# Shaping a nanobody interface on sheeppox virus thymidine kinase

A methionine at the end of a helix marks this site on thymidine kinase from sheeppox virus. Each of the nanobody's complementarity-determining loops (CDRs) rests against its flexible, nonpolar side chain. The structures and binding changes described here come from computation, not measurement.

Target sequence: MDYGYIHLIIGPMFSGKSTELIRIVKRYQIAQYKCCVVKYLKDIRYGNSVYTHDNNHVSAISTTLLYDVVDKIMNFDIIGIDEGQFFKDIVSFSENMANMGKIIIIAALDSTFQRKEFNDILKLIPLSEKVTKLNAVCMECYKDAAFSKRITKEKEIELIGGKEKYKSVCRKCYFLE

Starting nanobody: EVQLVESGGRLVRTGGSLRLSCAASGSLDRFSVIGWFRQAPGKEREVVALIFLSTSVTWHADFVKGRFTISRDNAKNTVYLQMNSLKPEDTAVYYCAARLLLGRQQYWGQGTQVTVSS

The predicted pose of the binder on its target:
């Protein structure tokens, strides 16, 4: 690893973005790099309380703003960021860390359930050396699914939930009611 | 070669103000980040404030928020720490540290003593 860079992993819900993030981080950890993963958490009082990883000793940090934990992140070479779309400081943080020689790997939704850009995630594309867009499997027709569709009545753009609130769908099934 | 020279540390009374300076060898544009750290007797060194030079984003530790401000003067190749409302617990040796763009090496100054009397 000669210099920092940004790898952005995007796609709809259930496309395996977090799994791909962890797979890449584990490879760096095997290669003896110091690795951590930052997760989004609404209650920042518990943001750094638990190392949650199995046989790979990956440090986990929870926060709502990346700069709130920058002092902890300084000691790591490889920074995985999960749910990147929720961090309002994701763009400047990622650029600054990469300029310090760190490798930043971001898993994020590129689009909302309305198929619009999700916050500032698309602004990372011109700053990234690598962009990977994953598909899910459409939950209606089993073809490749690029979209997240909300199946509940809530209207909030940022609503955290799983299969009880979202399904992955292809273009055709997105428009079916 | 990276050289960082701190200055401005002295004895001040509780509630007083002080400005520390960190003069860098060469242009500040060659650094990704410059920051202030402190170490009190018997304690581990802790980060106080950071400035990320390509974006001008600043960060301050919670224990100094609202009281300390990091800033820079490119013409003088100098980074400052303005310290207001000083408390006895701010007593420490204050160090300037920096990283070159894309470099992982952290360079340290020799430190400047700040003492806050009651």
């Amino acid at each position: 690893m000669d210099y920092g860079y940004i790898h952005l992993i995007i796609g709809p819900m259930f496309s395996g973005k977090s799994t791909e993030l962890i797979r890449i981080v584990k490879r760096y950890q095997i290669a003896q790099y110091k690795c951590c993963v930052v997760k989004y958490l609404k209650d920042i009082r518990y943001g750094n309380s638990v190392y949650t990883h199995d046989n790979n000793h990956v440090s986990a940090i929870s926060t709502t703003l990346l700069y709130d934990v920058v002092d902890k992140i300084m000691n790591f070479d490889i920074i995985g960021i999960d749910e990147g779309q929720f961090f309002k400081d994701i763009v400047s943080f990622s650029e600054n860390m990469a300029n310090m020689g760190k490798i930043i790997i971001i898993a994020a939704l590129d689009s909302t359930f309305q198929r619009k850009e999700f916050n500032d995630i698309l602004k990372l594309i011109p700053l990234s050396e690598k962009v990977t867009k994953l598909n899910a499997v459409c939950m209606e027709c089993y073809k490749d699914a690029a979209f997240s569709k909300r199946i509940t009545k809530e209207k909030e753009i940022e609503l955290i939930g799983g299969k009880e609130k979202y399904k992955s769908v292809c273009r055709k099934c997105y428009f079916l009611e | 070669e990276v050289q960082l020279v701190e200055s401005g540390g002295r004895l001040v009374r509780t509630g007083g103000s002080l400005r520390l300076s960190c003069a860098a060898s060469g242009s500040l544009d060659r650094f990704s980040v410059i920051g202030w750290f402190r170490q009190a007797p018997g304690k581990e060194r802790e980060v106080v404030a950071l400035i990320f030079l390509s974006t001008s984003v600043t960060w301050h530790a919670d224990f100094v928020k609202g009281r300390f401000t990091i800033s820079r003067d490119n013409a003088k190749n100098t980074v400052y720490l303005q310290m207001n409302s000083l408390k006895p617990e701010d007593t420490a040796v204050y160090y300037c540290a920096a990283r070159l763009l894309l470099g992982r090496q952290q360079y340290w100054g020799q430190g400047t003593q700040v003492t806050v009397s009651s």

Residues are numbered sequentially along each chain, not by an antibody convention. The methionine is target Met100, met by binder Ser32, Val33, Phe52 and Arg99. The binder's CDR2 also covers target Tyr67 and Asn96, while its CDR3 lies over target Asn99 and reaches the target's amino terminus. Each variant is made from, and compared with, the baseline, meaning the best design so far.

## 1. Leu53Glu + Thr55Gly

Leu53Glu + Thr55Gly gives essentially no predicted change from the baseline. In CDR2, Glu53 gains a hydrogen bond to target Asn99 but approaches the like charge of target Glu95. Glycine gives up Thr55's packing and hydrogen bond with target Asn96. The gains and losses may cancel, and neither mutation is kept.

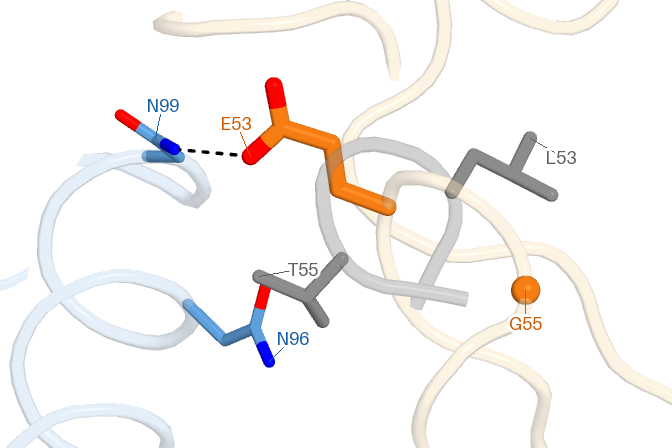
Leu53Glu + Thr55Gly near target Asn96 and Asn99, with old side chains gray, new ones orange and target residues blue. Dashes in these pictures mark polar contacts in a single prediction; the text counts only contacts that most of the models share.

## 2. Gln105Arg + Gln106Leu

The modelled interface after Gln105Arg + Gln106Leu is plausibly less stable. Neither CDR3 position touches the target consistently, before or after, and nearby binder Arg99 and Arg104 actually gain contacts. The interface therefore does not explain the decline. The baseline stands.

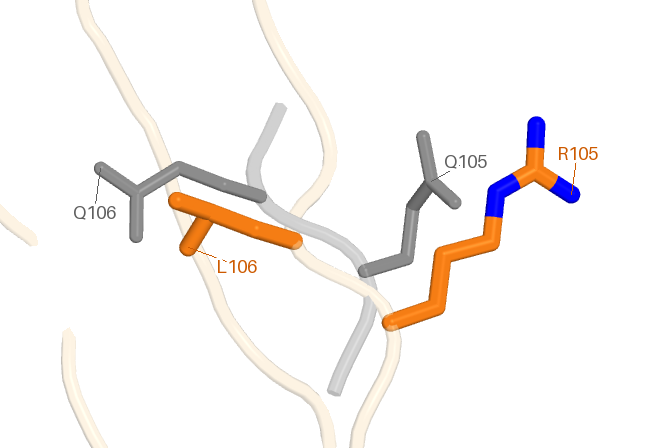
Gln105Arg + Gln106Leu, with no target residue near enough to show.

## 3. Val57Ile + Gly103Ile

Val57Ile + Gly103Ile is probably neutral for predicted binding. In CDR2, isoleucine lies against target Tyr67 as valine does, suggesting room for an extra carbon. In CDR3, position 103 only grazes target Met100 with either residue. The pair is set aside.

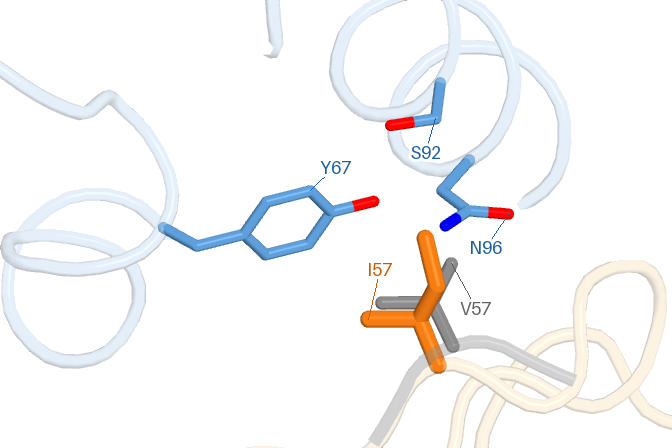
Val57Ile beside target Tyr67, Ser92 and Asn96.

## 4. Phe52Leu + Thr55Arg + Leu102Gln

If the binder acquires Phe52Leu + Thr55Arg + Leu102Gln, the complex is expected to be far less stable. In the baseline, the Phe52 ring nestles among target Tyr67, Asn96, Met97 and Met100, while Thr55 and Leu102 engage target Asn96 and Asn99, respectively. The variant cannot be placed reliably and is dropped. Losing the ring may be costly, but its effect is not isolated.

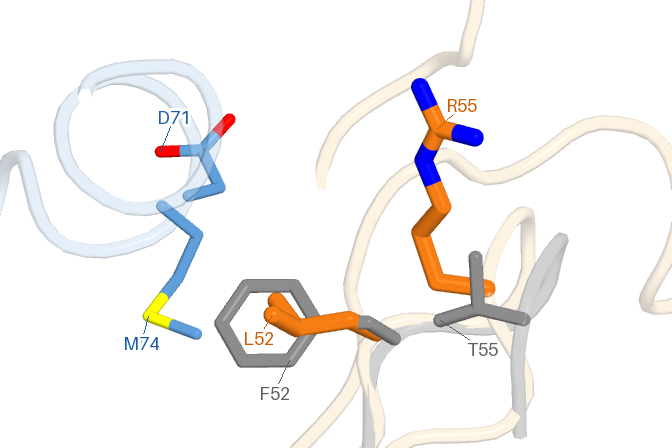
Phe52Leu + Thr55Arg near target Asp71 and Met74, with the old binder superimposed on the new pose.

## 5. Ser54Val

Ser54Val helps predicted binding. Serine at this CDR2 position hydrogen-bonds to target Asn99, whereas valine merely brushes it, so the contacts offer no direct explanation. An exposed hydrogen bond can be worth little because water competes for both partners, and branched valine may steady the loop. Val54 joins the baseline.

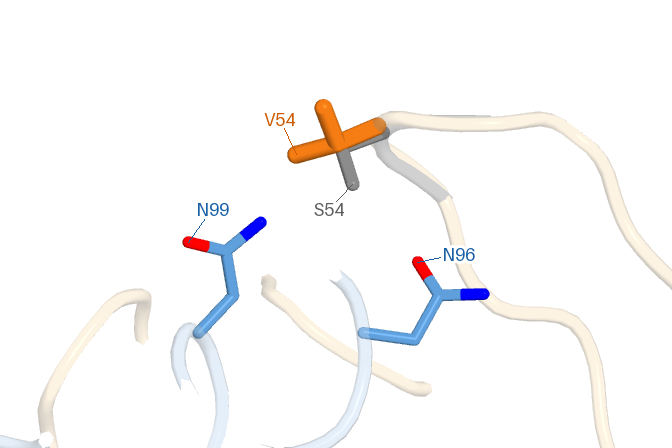
Ser54Val beside target Asn96 and Asn99.

## 6. Trp59Tyr + Leu101His

The Trp59Tyr + Leu101His variant's predicted affinity falls sharply. Binder Trp59 ordinarily spreads across target Tyr67, Val70 and Asp71 and hydrogen-bonds to that tyrosine's backbone, while binder Leu101 leans on target Asn99. No dependable binding geometry emerges after mutation. The smaller ring at 59, the more polar residue at 101, or both could be responsible, and neither is retained.

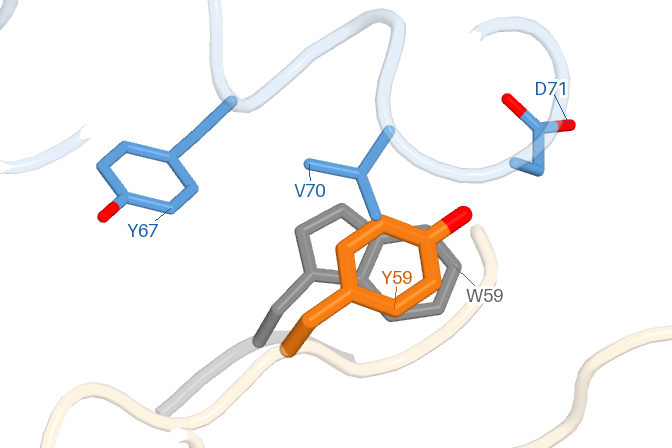
Trp59Tyr with target Tyr67, Val70 and Asp71.

## 7. Arg99Lys + Leu101His + Arg104Phe

Arg99Lys + Leu101His + Arg104Phe is a large predicted regression from the baseline. The original CDR3 residues contact target Met100, Asn99 and the Gly101 backbone, respectively, but the variant's placement is too uncertain to assign contacts. Phenylalanine cannot reproduce arginine's side-chain hydrogen bonding, and Leu101His, shared with variant 6, is also suspect. The baseline is unchanged.

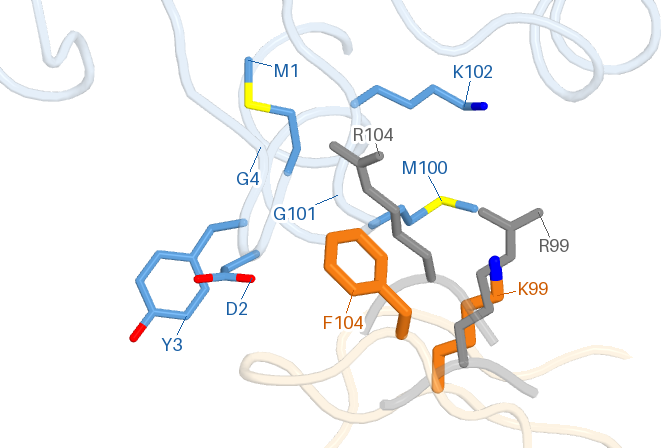
Arg99Lys + Arg104Phe near target Met1 to Gly4 and Met100 to Lys102.

## 8. Leu50Ile + Thr55Ser

After Leu50Ile + Thr55Ser, the computed interface is plausibly less stable. In CDR2, Ile50 sits more firmly against target Val70 than leucine does. Ser55 preserves the hydrogen bond to target Asn96 but, lacking threonine's methyl group, no longer packs there. Binder Leu102 also loses its packing against target Asn99. Either mutation could carry the cost, and both are discarded.

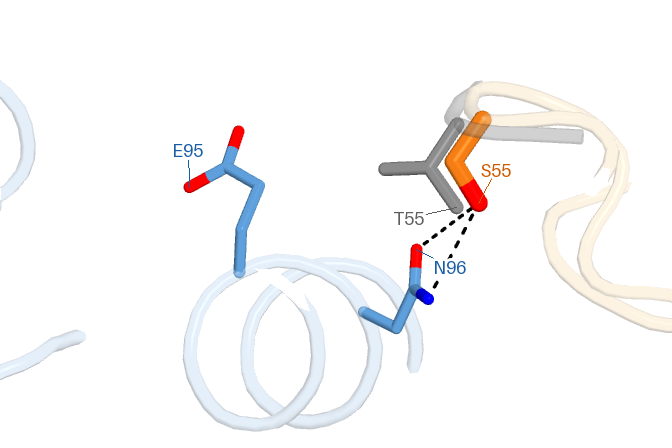
Thr55Ser beside target Glu95 and Asn96.

## 9. Thr55Asp + Gly103Arg

Thr55Asp + Gly103Arg probably makes a better binder, according to the prediction. Asp55 retains a hydrogen bond to target Asn96 and adds one to target Ser92. A carboxylate suits these donors, which lie a helical turn apart. Arg103, like glycine, only skims target Met100. The contacts point toward aspartate without isolating its contribution, and both mutations enter the baseline.

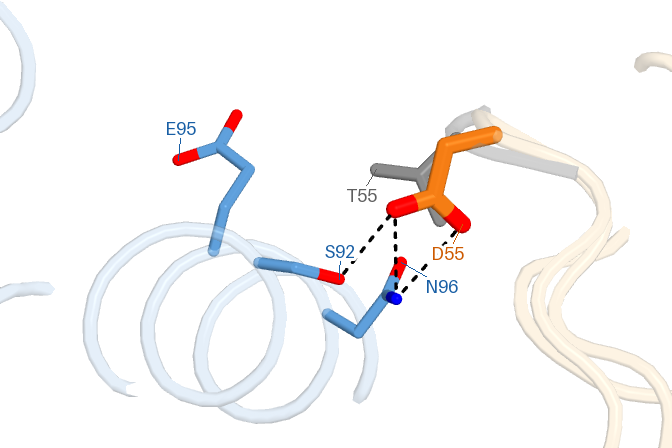
Thr55Asp with target Ser92, Glu95 and Asn96.

## 10. Ser32Leu + Leu101Asn + Arg103Leu

With Ser32Leu + Leu101Asn + Arg103Leu, the complex is predicted to be much less stable. CDR1 position 32 moves its packing from target Met100 to Asn99, which Asn101 in the binder now scarcely reaches. Binder Leu102 loses its backbone hydrogen bond to that asparagine, and the CDR3 backbone instead bonds to target Asp2 and Tyr3. This rearrangement appears a poor exchange and is not adopted.

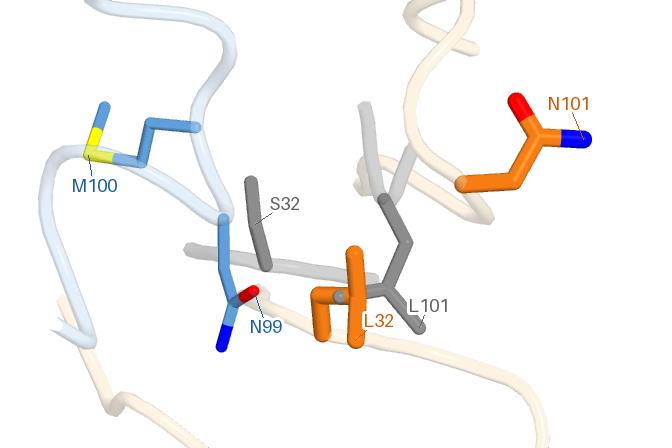
Ser32Leu + Leu101Asn beside target Asn99 and Met100.

## 11. Val57Trp

Val57Trp greatly hurts computed binding. Tryptophan still meets target Tyr67, but distant contacts change: binder Arg104 loses a salt bridge to target Asp77, while binder Arg103 forms one with target Asp2. Since isoleucine appears tolerated here, the much larger indole may be disturbing how the nanobody sits. Val57 stays.

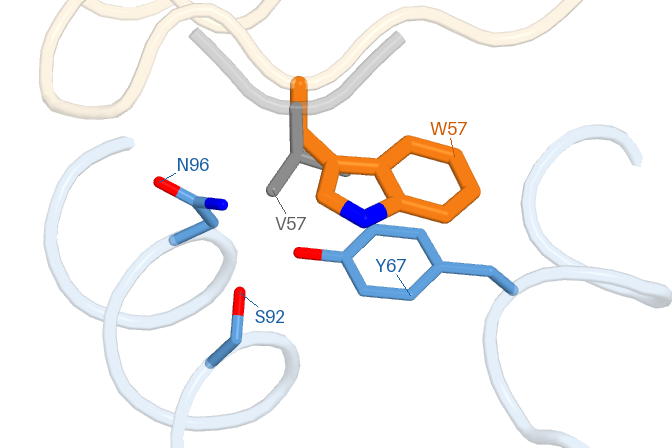
Val57Trp near target Tyr67, Ser92 and Asn96.

## 12. Val57Trp + Leu101Arg + Leu102Gly

Predicted affinity drops steeply with Val57Trp + Leu101Arg + Leu102Gly. Trp57 again lies on target Tyr67, and Arg101 makes only glancing contact with target Asn99. Gly102 keeps the backbone hydrogen bond but surrenders leucine's packing against target Tyr3 and Asn99. Because Val57Trp alone causes a large decline, the cost of the CDR3 mutations is unknown. None is kept.

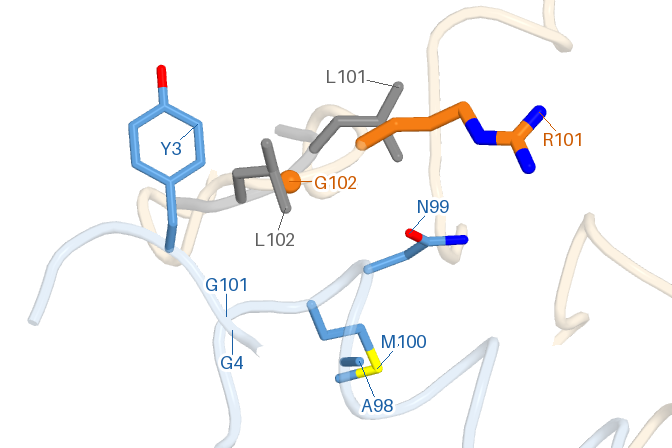
Leu101Arg + Leu102Gly near target Tyr3, Asn99 and Met100.

## 13. Val57Ile + Arg99Phe + Leu102Thr

Val57Ile + Arg99Phe + Leu102Thr is predicted to roughly match the baseline. Ile57 maintains contact with target Tyr67, and Phe99 covers target Met100 without arginine's positive charge near target Lys102. Thr102 leaves target Asn99 and lies against target Asp2 and Tyr3, while binder Ser32 and Phe52 disengage from the methionine. Charge relief may offset these losses. The baseline remains.

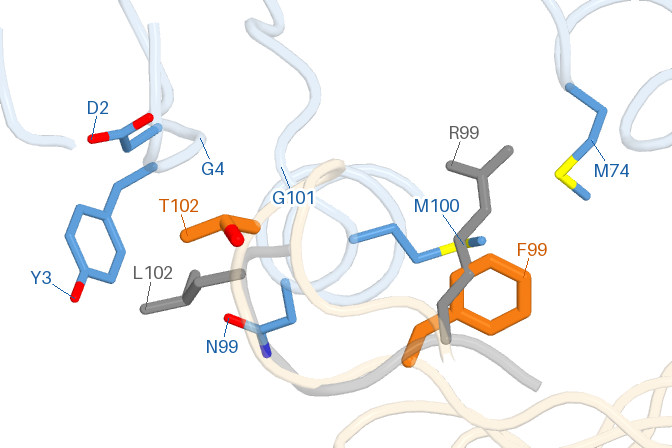
Arg99Phe + Leu102Thr with target Asp2, Tyr3, Asn99 and Met100.

## 14. Phe52Val + Asp55Lys

The interface after Phe52Val + Asp55Lys is predicted to be far less stable. No trustworthy arrangement of the complex is found. Valine is probably too small to span target Tyr67 and Met100 as phenylalanine does, and lysine cannot mimic aspartate as an acceptor for target Ser92 and Asn96. As in variant 4, ring loss accompanies a positive charge at 55, so the effects remain entangled. Both mutations are rejected.

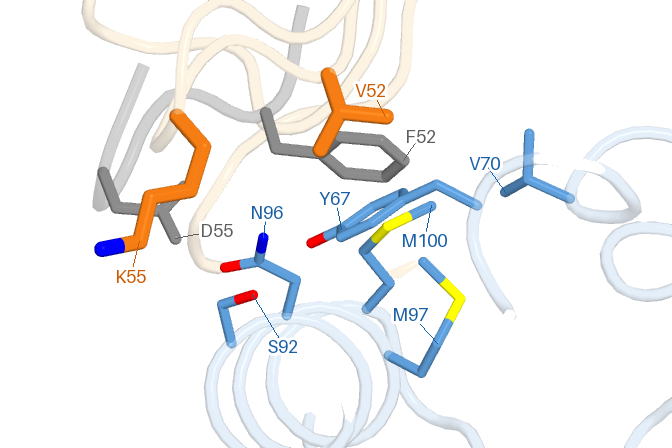
Phe52Val + Asp55Lys among target Tyr67, Ser92, Asn96, Met97 and Met100.

## 15. Ser32Leu + Val33Ile + Asp55His

Ser32Leu + Val33Ile + Asp55His is modelled as a much poorer binder. The enlarged CDR1 residues still contact target Met100, while His55 rests on target Ser92 without aspartate's hydrogen bonds. The nanobody shifts, and its Trp59 loses the hydrogen bond to target Tyr67. Crowding around the methionine and lost polar anchoring are both possible causes. The baseline holds.

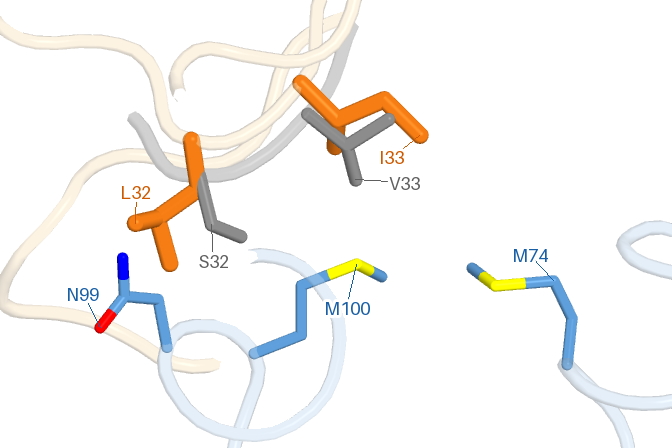
Ser32Leu + Val33Ile beside target Met74, Asn99 and Met100.

## 16. Asp55Ser + Leu102Val

Given Asp55Ser + Leu102Val, the complex is expected to be about as stable as before. Ser55 bonds to target Asn96 but not Ser92. Val102 keeps the packing against target Tyr3 and the backbone hydrogen bond to target Asn99, and adds both kinds of contact with target Gly4. CDR3 may thus compensate for CDR2. Neither mutation is carried forward.

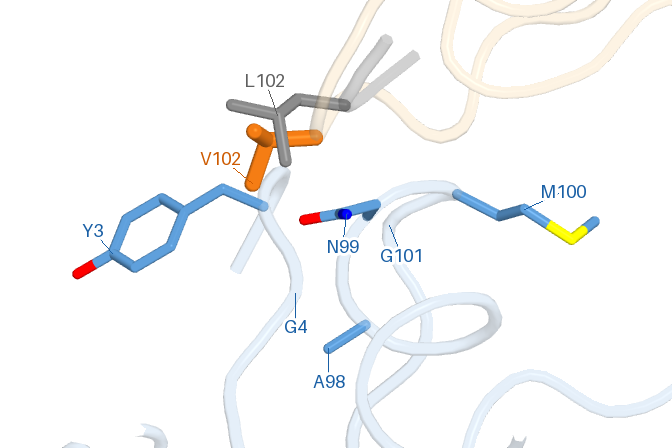
Leu102Val near target Tyr3, Gly4 and Asn99.

## 17. Ile34Met + Leu53Trp + Arg99Gln

Ile34Met + Leu53Trp + Arg99Gln improves computed binding. Gln99 still lies against target Met100, adds a hydrogen bond to its backbone and removes the like charge near target Lys102. A neutral amide seems well suited here. Binder positions 34 and 53 make no persistent target contact before or after, but could influence loop shape, so the credit cannot be divided. All three join the baseline.

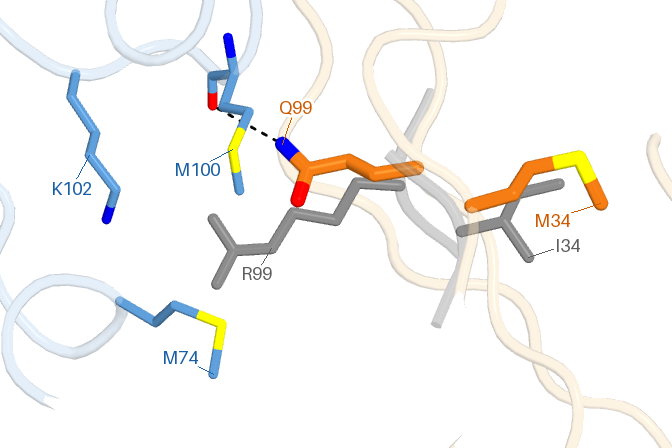
Ile34Met + Arg99Gln with target Met74, Met100 and Lys102.

## 18. Asp55Thr + Val57His

The Asp55Thr + Val57His variant's predicted affinity decreases. Threonine packs and hydrogen-bonds with target Asn96 but forfeits the bond to target Ser92. Histidine meets target Tyr67 with a larger, more polar side chain than valine, and binder Gln99 loses its packing against target Met100. Either mutation may contribute, and the baseline is retained.

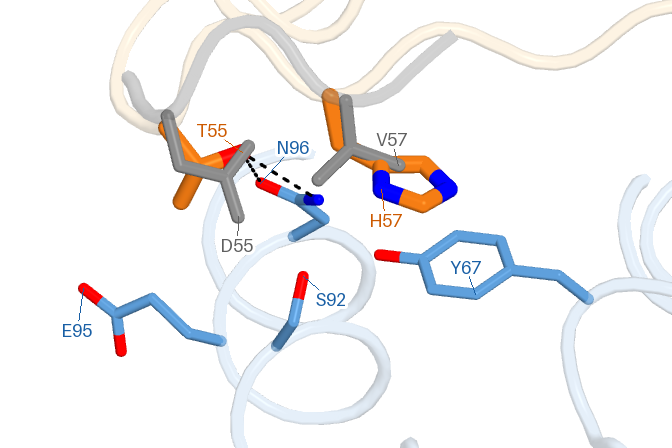
Asp55Thr + Val57His near target Tyr67, Ser92, Glu95 and Asn96.

## 19. Leu50Val

Leu50Val is a predicted regression from the baseline. Leucine just reaches target Met74, whereas the shorter valine has no lasting target contact. Binder Trp59 also loses its hydrogen bond to target Tyr67, and binder Gln99 its packing against target Met100. Leucine may help position the surrounding interface, a reading consistent with variant 8, and it stays.

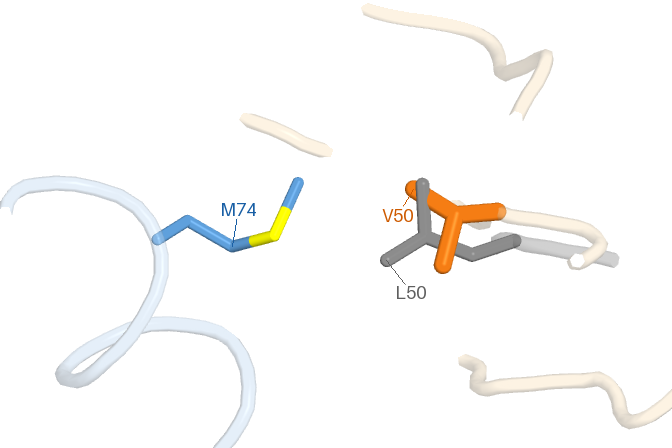
Leu50Val beside target Met74.

## What the target wants from a binder

The best design is variant 17, which carries Ile34Met + Leu53Trp + Ser54Val + Thr55Asp + Arg99Gln + Gly103Arg relative to the start. It is predicted to bind far better than the starting nanobody, through a confidently modelled interface.

Final nanobody: EVQLVESGGRLVRTGGSLRLSCAASGSLDRFSVMGWFRQAPGKEREVVALIFWVDSVTWHADFVKGRFTISRDNAKNTVYLQMNSLKPEDTAVYYCAAQLLLRRQQYWGQGTQVTVSS

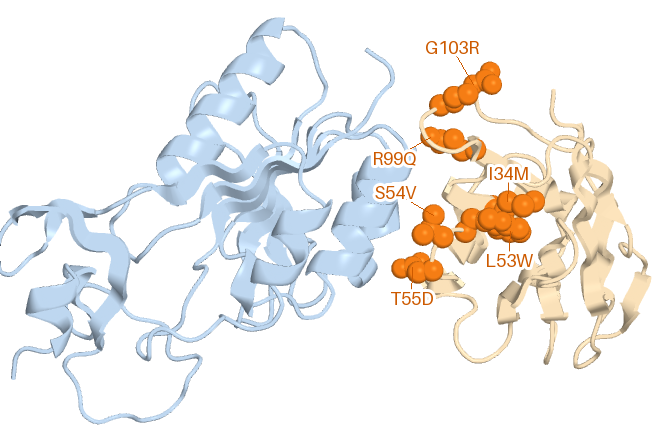
The final complex, with the target pale blue, the binder pale orange and side chains that differ from the start as orange spheres.

The predictions favor a nonpolar core on the binder: aromatic Phe52 between target Tyr67 and Met100, Trp59 across target Val70 and Asp71, and Leu101 against target Asn99. Every variant replacing one of these fares much worse, although none is changed alone. Around this core, they favor leucine at binder position 50, valine over serine at 54, and valine or isoleucine at 57. Position 102 appears more forgiving, accepting valine or threonine in combination with other mutations.

At the polar rim, the favored design offers an acceptor, Asp55, to target Ser92 and Asn96, and a neutral amide, Gln99, to the backbone of target Met100. Binder Arg104 pairs with target Asp77 and bonds to the backbone of target Gly101.

The predictions argue most directly against tryptophan at binder position 57 and shortening Leu50 to valine. With less certainty, because the mutations come in groups, they also disfavor long positive residues or histidine at 55, polar residues at 101, and added bulk at 32 and 33, where small side chains already fit against the target's methionine.